# Fitting an antibody to a basic patch on a DUF2325 domain

A surface rich in lysine and arginine poses a chemical problem. Its charges are well solvated and sit on flexible side chains, so a binder must repay the cost of displacing water and restricting their motion. The target here, a DUF2325 domain-containing protein from Marispirochaeta, offered such a surface to an antibody Fv. All structures were modeled, so every effect on binding is a prediction rather than a measurement.

Target sequence: MKIVIAGGIKSMERQYKELSRQHGAKCTLFNRNVPDLAKRIRNANAVIVFTNEVSHKMASNCSKTCKKYSICIRRLSSSSMCKLEQALTEIVSNQKSA

Starting heavy and light chains: VH: QVQLVQSGAEVQKPGASVKVSCKASGYTFTDYPMNWVRQATGQGLEWMGWMIPEIGRTGYAQKFQGRVTLTRNTSISTAYMELTSLRSEDTAVYYCATGAGDKDDPDGPLAYWGQGTLVTVSS VL: DIQLTQSPSSLSASVGDSVTITCRASQGISNFLAWYQQRPGKVPEVLIYAASKLQSGVPSRFSGSGSGTDFTLTISSLQPEDVATYYCQKNVGIPWTFGQGTRLEIK

Modelled complex:
Amino acid sequence: MKIVIAGGIKSMERQYKELSRQHGAKCTLFNRNVPDLAKRIRNANAVIVFTNEVSHKMASNCSKTCKKYSICIRRLSSSSMCKLEQALTEIVSNQKSA
Amino acid sequence: QVQLVQSGAEVQKPGASVKVSCKASGYTFTDYPMNWVRQATGQGLEWMGWMIPEIGRTGYAQKFQGRVTLTRNTSISTAYMELTSLRSEDTAVYYCATGAGDKDDPDGPLAYWGQGTLVTVSS
Amino acid sequence: DIQLTQSPSSLSASVGDSVTITCRASQGISNFLAWYQQRPGKVPEVLIYAASKLQSGVPSRFSGSGSGTDFTLTISSLQPEDVATYYCQKNVGIPWTFGQGTRLEIK
């Protein structure tokens, strides 16, 4: 399962990746709006956005792409590991069939 | 230059299956979703689904759910559409189409179309 | 599923006329709407995307407007080569539905 994380603290990237792996996910971190961001998002199963750590343009790009391709998106007000773990748990639970 | 080249015309009997290929060139195949659209003679365009080549994820129109399967082989830049349990009303031209060409605009339309593959289902 | 209804189903107009084709969505789709032209015997070609943005290489006599549920394609100064069927398409969520088409003829 591939996850895009928009925002976050660059020095915490190893911790984000390890936490994601513990939940069966492989994450890619973007802390700025890059060329081809829409392509990178549509190649993911889900997107987590740290809303206080991205530009309005980046947040809009994430939102539009996720709507277009029906990609699960979670918006978090903080990049704490507790909040990230909670979002990962919800994403993994929602990807399973009942 | 973006090019989508489809496999040749097919004639099938009711109840059979068909698999149409679409070979992409002139762009990075895994960068853009592939769409499949069909058109019966003298009729409108009917969207069947899209497939994201990098991860193989698909989205299907409900009408085709359970009968259509969209796949790819990324090593040869080729997408496939398989339609099973064929009926006479499945007689149509089948197109692959992609939005390759403007990577800075995520709202990009289906700018490039294959030449179409006629599938005829007759008893 | 969100339906798209085009009006009219067919029309006939003269060279130099201005024509308008409408597309109505059953629910709001923001600006996730594209317009396509299909000339007889040809594959579809995109004219307009994001409701109002002109595709590169498309003549400026084609224009699109609208947002939400009501969209229009306008062809000003109609030319003989504009004989085609025109389709709107929603490209957000599933399905990426086409409208039923509008056949344009030159009188």

Numbering runs sequentially along each chain, without an antibody scheme, and residues called heavy or light belong to the binder. The site centered on two target helices, one carrying Lys39, Arg42 and Asn43, the other Lys64, Lys67, Lys68 and Tyr69. Each trial was compared with the reference, the best design up to that point.

## Trial 1: heavy Leu32 and Phe107

The variant with leucine in place of heavy Tyr32 and phenylalanine in place of heavy Asp107 probably bound far less strongly. Tyr32 had only grazed target Arg42, whereas Asp107, in CDR-H3, had formed a salt bridge with target Lys64 and a backbone hydrogen bond to Lys68. Losing that charge may have mattered, but no reliable pose emerged to show it.

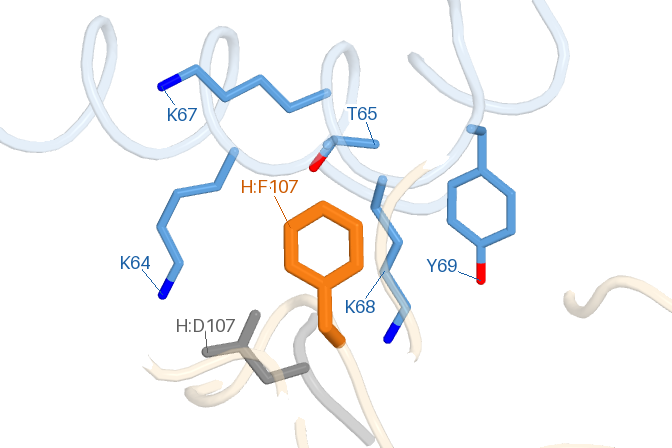
Phenylalanine (orange) in place of heavy Asp107 (gray), overlaid on the earlier pose near target Lys64 and Lys68 (blue). Dashes in these pictures mark polar contacts in a single prediction; the description keeps to bonds found in a majority of the models.

## Trial 2: heavy Val57 and light Ile96

For valine in place of heavy Arg57 and isoleucine in place of light Trp96, predicted binding worsened sharply. The old side chains had hydrogen-bonded to the target backbone, Arg57 at Tyr69 and Trp96 at Lys68, and the indole had rested against both residues. Aliphatic side chains cannot donate such bonds, which may explain why the variant found no dependable placement.

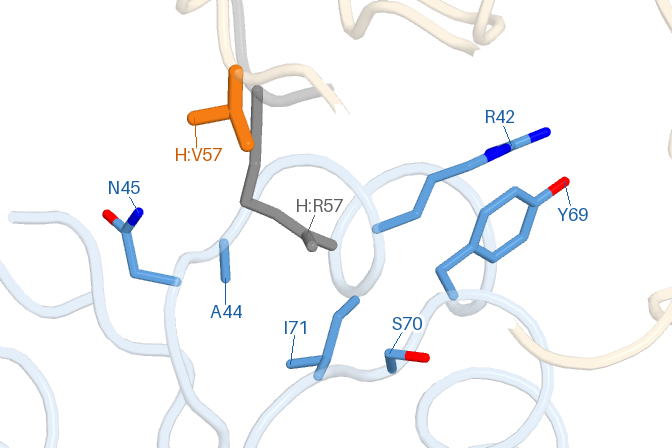
Valine in place of heavy Arg57, overlaid on the earlier pose near target Tyr69, Ser70 and Ile71.

## Trial 3: heavy Gly107 and light Ala93

When glycine was introduced in place of heavy Asp107 and alanine in place of light Gly93, predicted binding declined steeply. Gly93, in CDR-L3, had bonded backbone to backbone with target Lys67 and Lys68, an approach that even a methyl group might obstruct. The Asp107 carboxylate was also gone, and the uncertain pose left the cause open.

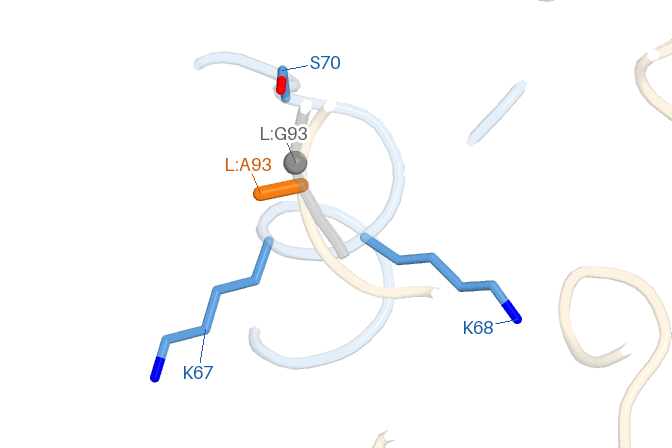
Alanine in place of light Gly93, overlaid on the earlier pose near target Lys67 and Lys68.

## Trial 4: heavy Tyr31 and Thr33

Tyrosine in place of heavy Asp31, with threonine in place of heavy Pro33, appeared roughly inconsequential for modeled binding. Tyr31 gave up the salt bridge to target Lys39 but kept the packing there and the backbone bond to Arg42. Thr33 only skimmed target Arg42 and Tyr69, where proline had packed. New links from heavy Glu54 to target Asn43 and heavy Asp105 to target Lys68 may have compensated. The reference was unchanged.

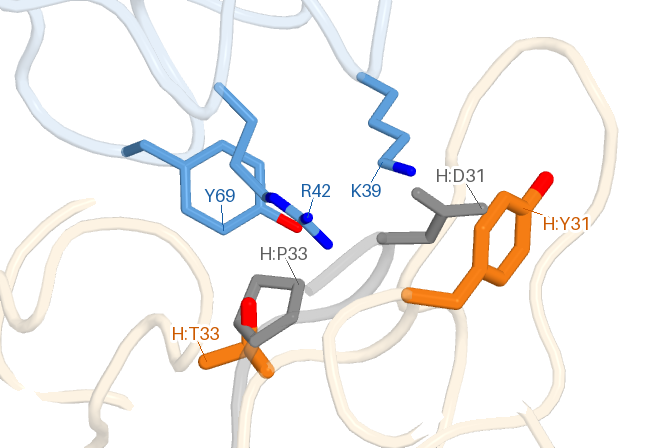
Tyrosine in place of heavy Asp31 and threonine in place of heavy Pro33, with target Lys39, Arg42 and Tyr69.

## Trial 5: heavy Tyr52 and light Tyr91

With tyrosine in place of both heavy Ile52 and light Asn91, predicted recognition was far poorer than in the reference. Ile52 had lain against target Arg42, and Asn91 had just reached target Lys68. One or both rings may have been too bulky, though the pose was too uncertain to tell.

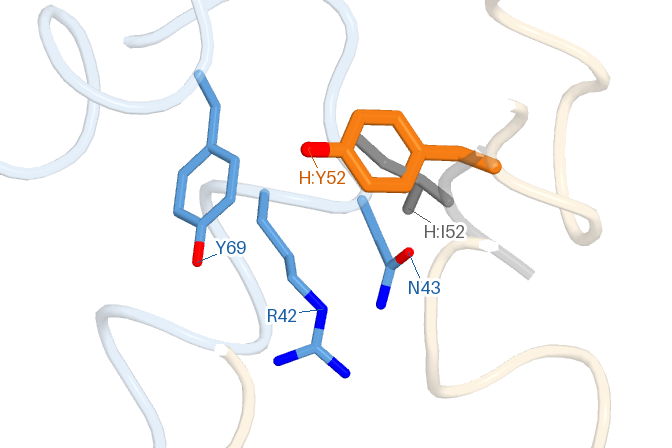
Tyrosine in place of heavy Ile52, with target Arg42, Asn43 and Tyr69.

## Trial 6: heavy Asn55 and Leu57

The variant with asparagine in place of heavy Ile55 and leucine in place of heavy Arg57 probably bound much more weakly. Ile55 had offered a nonpolar surface to target Lys2 and Asn43. No credible complex emerged, as in trial 2, suggesting but not proving a need for the Arg57 bond to the target backbone.

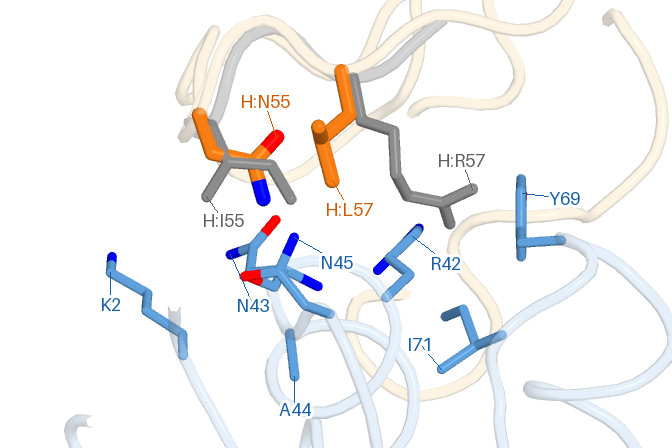
Asparagine in place of heavy Ile55 and leucine in place of heavy Arg57, overlaid on the earlier pose near target Lys2, Asn43 and Tyr69.

## Trial 7: heavy Tyr106 and Arg107

For tyrosine in place of heavy Pro106 and arginine in place of heavy Asp107, predicted binding worsened greatly. Pro106 had packed against target Ala38 and bonded through its backbone to Lys68. The variant could not be placed reliably, but Arg107 would plausibly have been repelled by target Lys64, the aspartate's former partner. The starting design remained the reference.

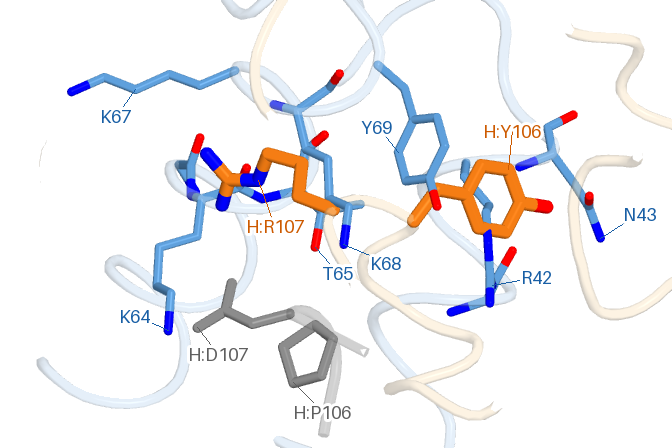
Tyrosine in place of heavy Pro106 and arginine in place of heavy Asp107, overlaid on the earlier pose near target Lys64 and Lys68.

## Trial 8: heavy Asp106

When aspartate was introduced in place of heavy Pro106, predicted binding improved. The proline's contacts gave way to a salt bridge with target Lys68, while heavy Ile52 lost its packing against target Arg42. Charge pairing seemed to outweigh those losses. This lone substitution could take the credit, and the variant became the reference.

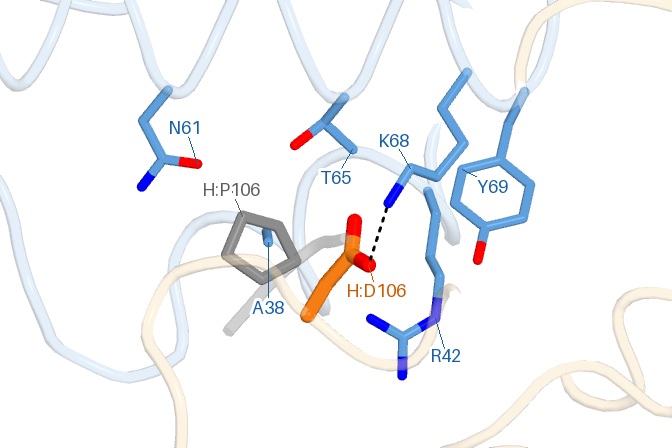
Aspartate in place of heavy Pro106, with target Ala38, Arg42 and Lys68.

## Trial 9: heavy Trp31 and light Tyr32

Tryptophan in place of heavy Asp31, with tyrosine in place of light Phe32, appeared detrimental to modeled binding. Like Tyr31 earlier, Trp31 lost only the salt bridge to target Lys39. Light Tyr32 scarcely met target Lys64 and Lys68, against which phenylalanine had packed, and light Trp96 lost its bond to the Lys68 backbone. Since trial 4 had tolerated losing the bridge, the loosened light chain was the likelier cause.

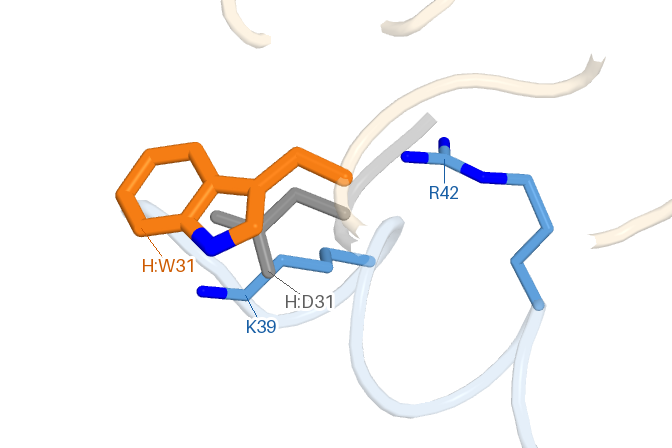
Tryptophan in place of heavy Asp31, with target Lys39 and Arg42.

## Trial 10: heavy Gly109 and light Asp30

With glycine in place of heavy Pro109 and aspartate in place of light Ser30, predicted recognition improved over the reference. Neither old residue had made lasting contact. Asp30, in CDR-L1, now formed a salt bridge with target Lys67. Gly109 still made none, but its flexibility may have helped heavy Gly108 regain a backbone bond to target Lys68. Both substitutions were carried forward, their contributions unseparated.

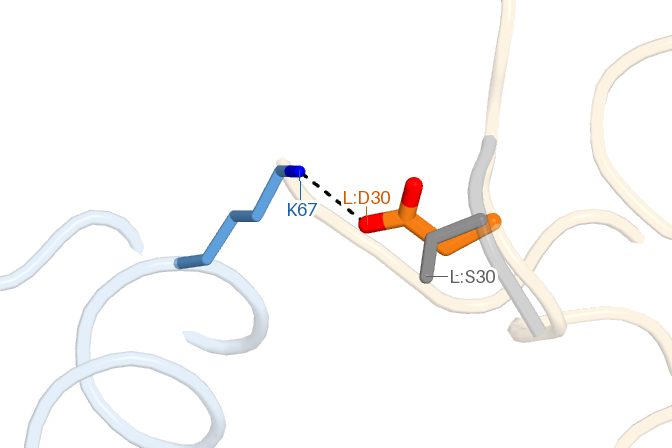
Aspartate in place of light Ser30, with target Lys67.

## Trial 11: heavy Tyr33 and light Leu91

The variant with tyrosine in place of heavy Pro33 and leucine in place of light Asn91 probably bound far less strongly. Pro33 had packed against target Arg42 and Tyr69, and Asn91 by now against target Lys68. Crowding or the loss of a polar amide could have been responsible, but no trustworthy pose was available to decide.

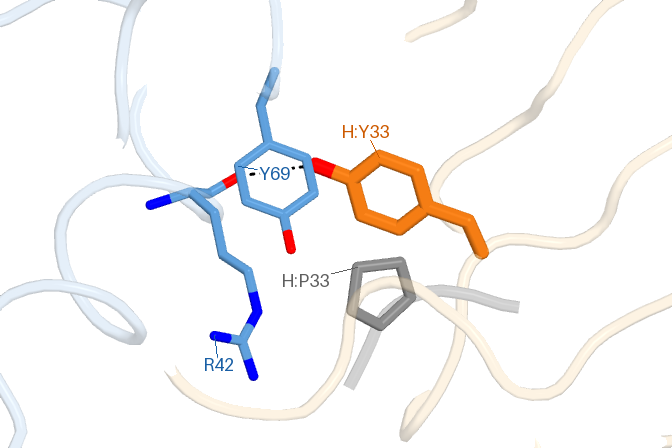
Tyrosine in place of heavy Pro33, with target Arg42 and Tyr69.

## Trial 12: heavy Tyr33 and Ser52

For tyrosine in place of heavy Pro33 and serine in place of heavy Ile52, predicted binding improved greatly. Tyr33 packed against target Arg42 and Tyr69 and added a hydrogen bond to the Arg42 backbone. Ser52 bonded to target Asn43, which isoleucine had only brushed. Heavy Asp31, Tyr32 and Ile55 gained contacts along target Arg42 to Ala44, although heavy Asp105 lost a bridge to target Lys64.

The small serine may have made room for the ring. Alternatively, light Leu91 may have spoiled trial 11. This variant became the reference.

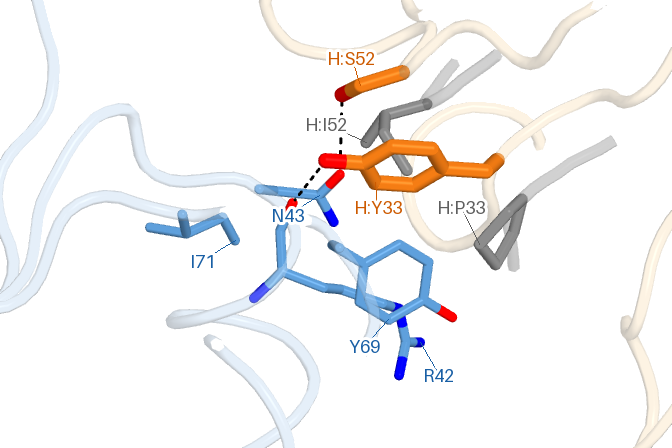
Tyrosine in place of heavy Pro33 and serine in place of heavy Ile52, with target Arg42, Asn43 and Tyr69.

## Trial 13: heavy Trp33 and Gln108

When tryptophan was introduced in place of heavy Tyr33 and glutamine in place of heavy Gly108, predicted binding declined sharply. The contacts did not explain this. Trp33 kept the tyrosine's interactions, Gln108 kept the backbone bond to target Lys68, and heavy Asp104 even escaped the like charge of target Asp36.

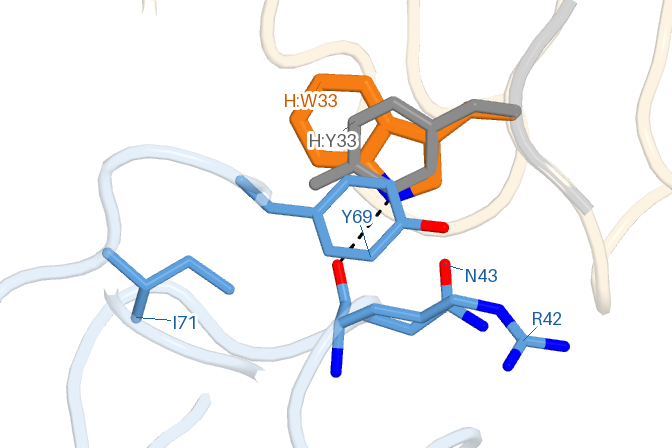
Tryptophan in place of heavy Tyr33, with target Arg42 and Tyr69.

## Trial 14: heavy Pro106 and Ile108

Proline in place of heavy Asp106, with isoleucine in place of heavy Gly108, appeared highly detrimental to modeled binding. Both positions kept their backbone bonds to target Lys68. However, Asp106 had by now paired with target Arg42 and packed against Tyr69, and proline did neither. Isoleucine, like glutamine before it, may also have strained a loop shape suited to glycine.

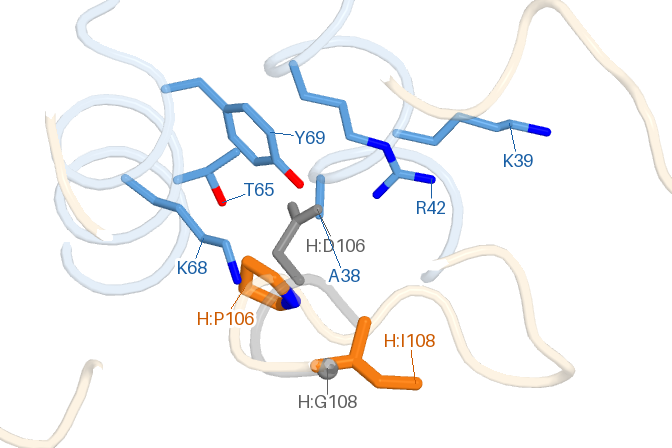
Proline in place of heavy Asp106 and isoleucine in place of heavy Gly108, with target Arg42, Lys68 and Tyr69.

## Trial 15: heavy Trp104 and light Tyr30

With tryptophan in place of heavy Asp104 and tyrosine in place of light Asp30, predicted recognition was poorer than in the reference. Trp104 removed the charge near target Asp36, spread its packing from Pro35 to Asn33 and Val34, and made a backbone bond to Asn61. Heavy Lys103 and Asp105 also gained contacts. Tyr30, though, merely lay against target Lys67, and losing that salt bridge may have outweighed the gains.

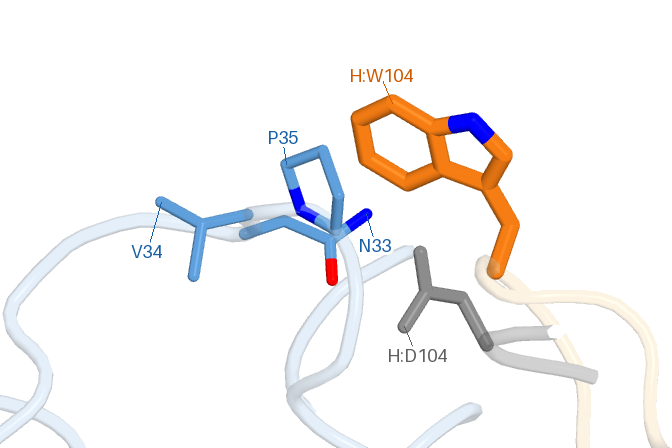
Tryptophan in place of heavy Asp104, with the old binder overlaid on the new pose near target Asn33, Val34 and Pro35.

## What this target wants from a binder

The best design came from trial 12 and carried heavy Tyr33, Ser52, Asp106 and Gly109 with light Asp30. It had a confidently modeled interface and was predicted to bind far better than the start.

Final heavy and light chains: VH: QVQLVQSGAEVQKPGASVKVSCKASGYTFTDYYMNWVRQATGQGLEWMGWMSPEIGRTGYAQKFQGRVTLTRNTSISTAYMELTSLRSEDTAVYYCATGAGDKDDDDGGLAYWGQGTLVTVSS VL: DIQLTQSPSSLSASVGDSVTITCRASQGIDNFLAWYQQRPGKVPEVLIYAASKLQSGVPSRFSGSGSGTDFTLTISSLQPEDVATYYCQKNVGIPWTFGQGTRLEIK

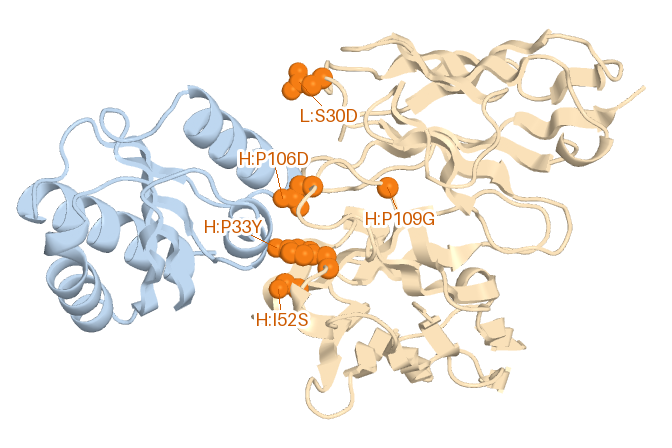
The final complex, with the target pale blue, the binder pale orange and side chains differing from the start as orange spheres.

The predictions favored carboxylates facing the target's basic residues, most clearly at heavy 106, near Arg42 and Lys68, and probably at light 30, near Lys67. Around target Arg42, Asn43 and Tyr69, they favored tyrosine at heavy 33 combined with a small polar serine at heavy 52.

More tentatively, since these positions changed only in pairs, they favored keeping heavy Arg57 and light Gly93 for bonds to the target backbone, light Phe32 and Trp96 for packing against the lysine-rich helix, heavy Ile55 for nonpolar contact, and heavy Asp107 and Gly108 in CDR-H3. The modeled outcomes argued against enlarging those glycines, putting bulky residues at heavy 52 or light 91, and trading well-placed salt bridges for extra aromatic surface.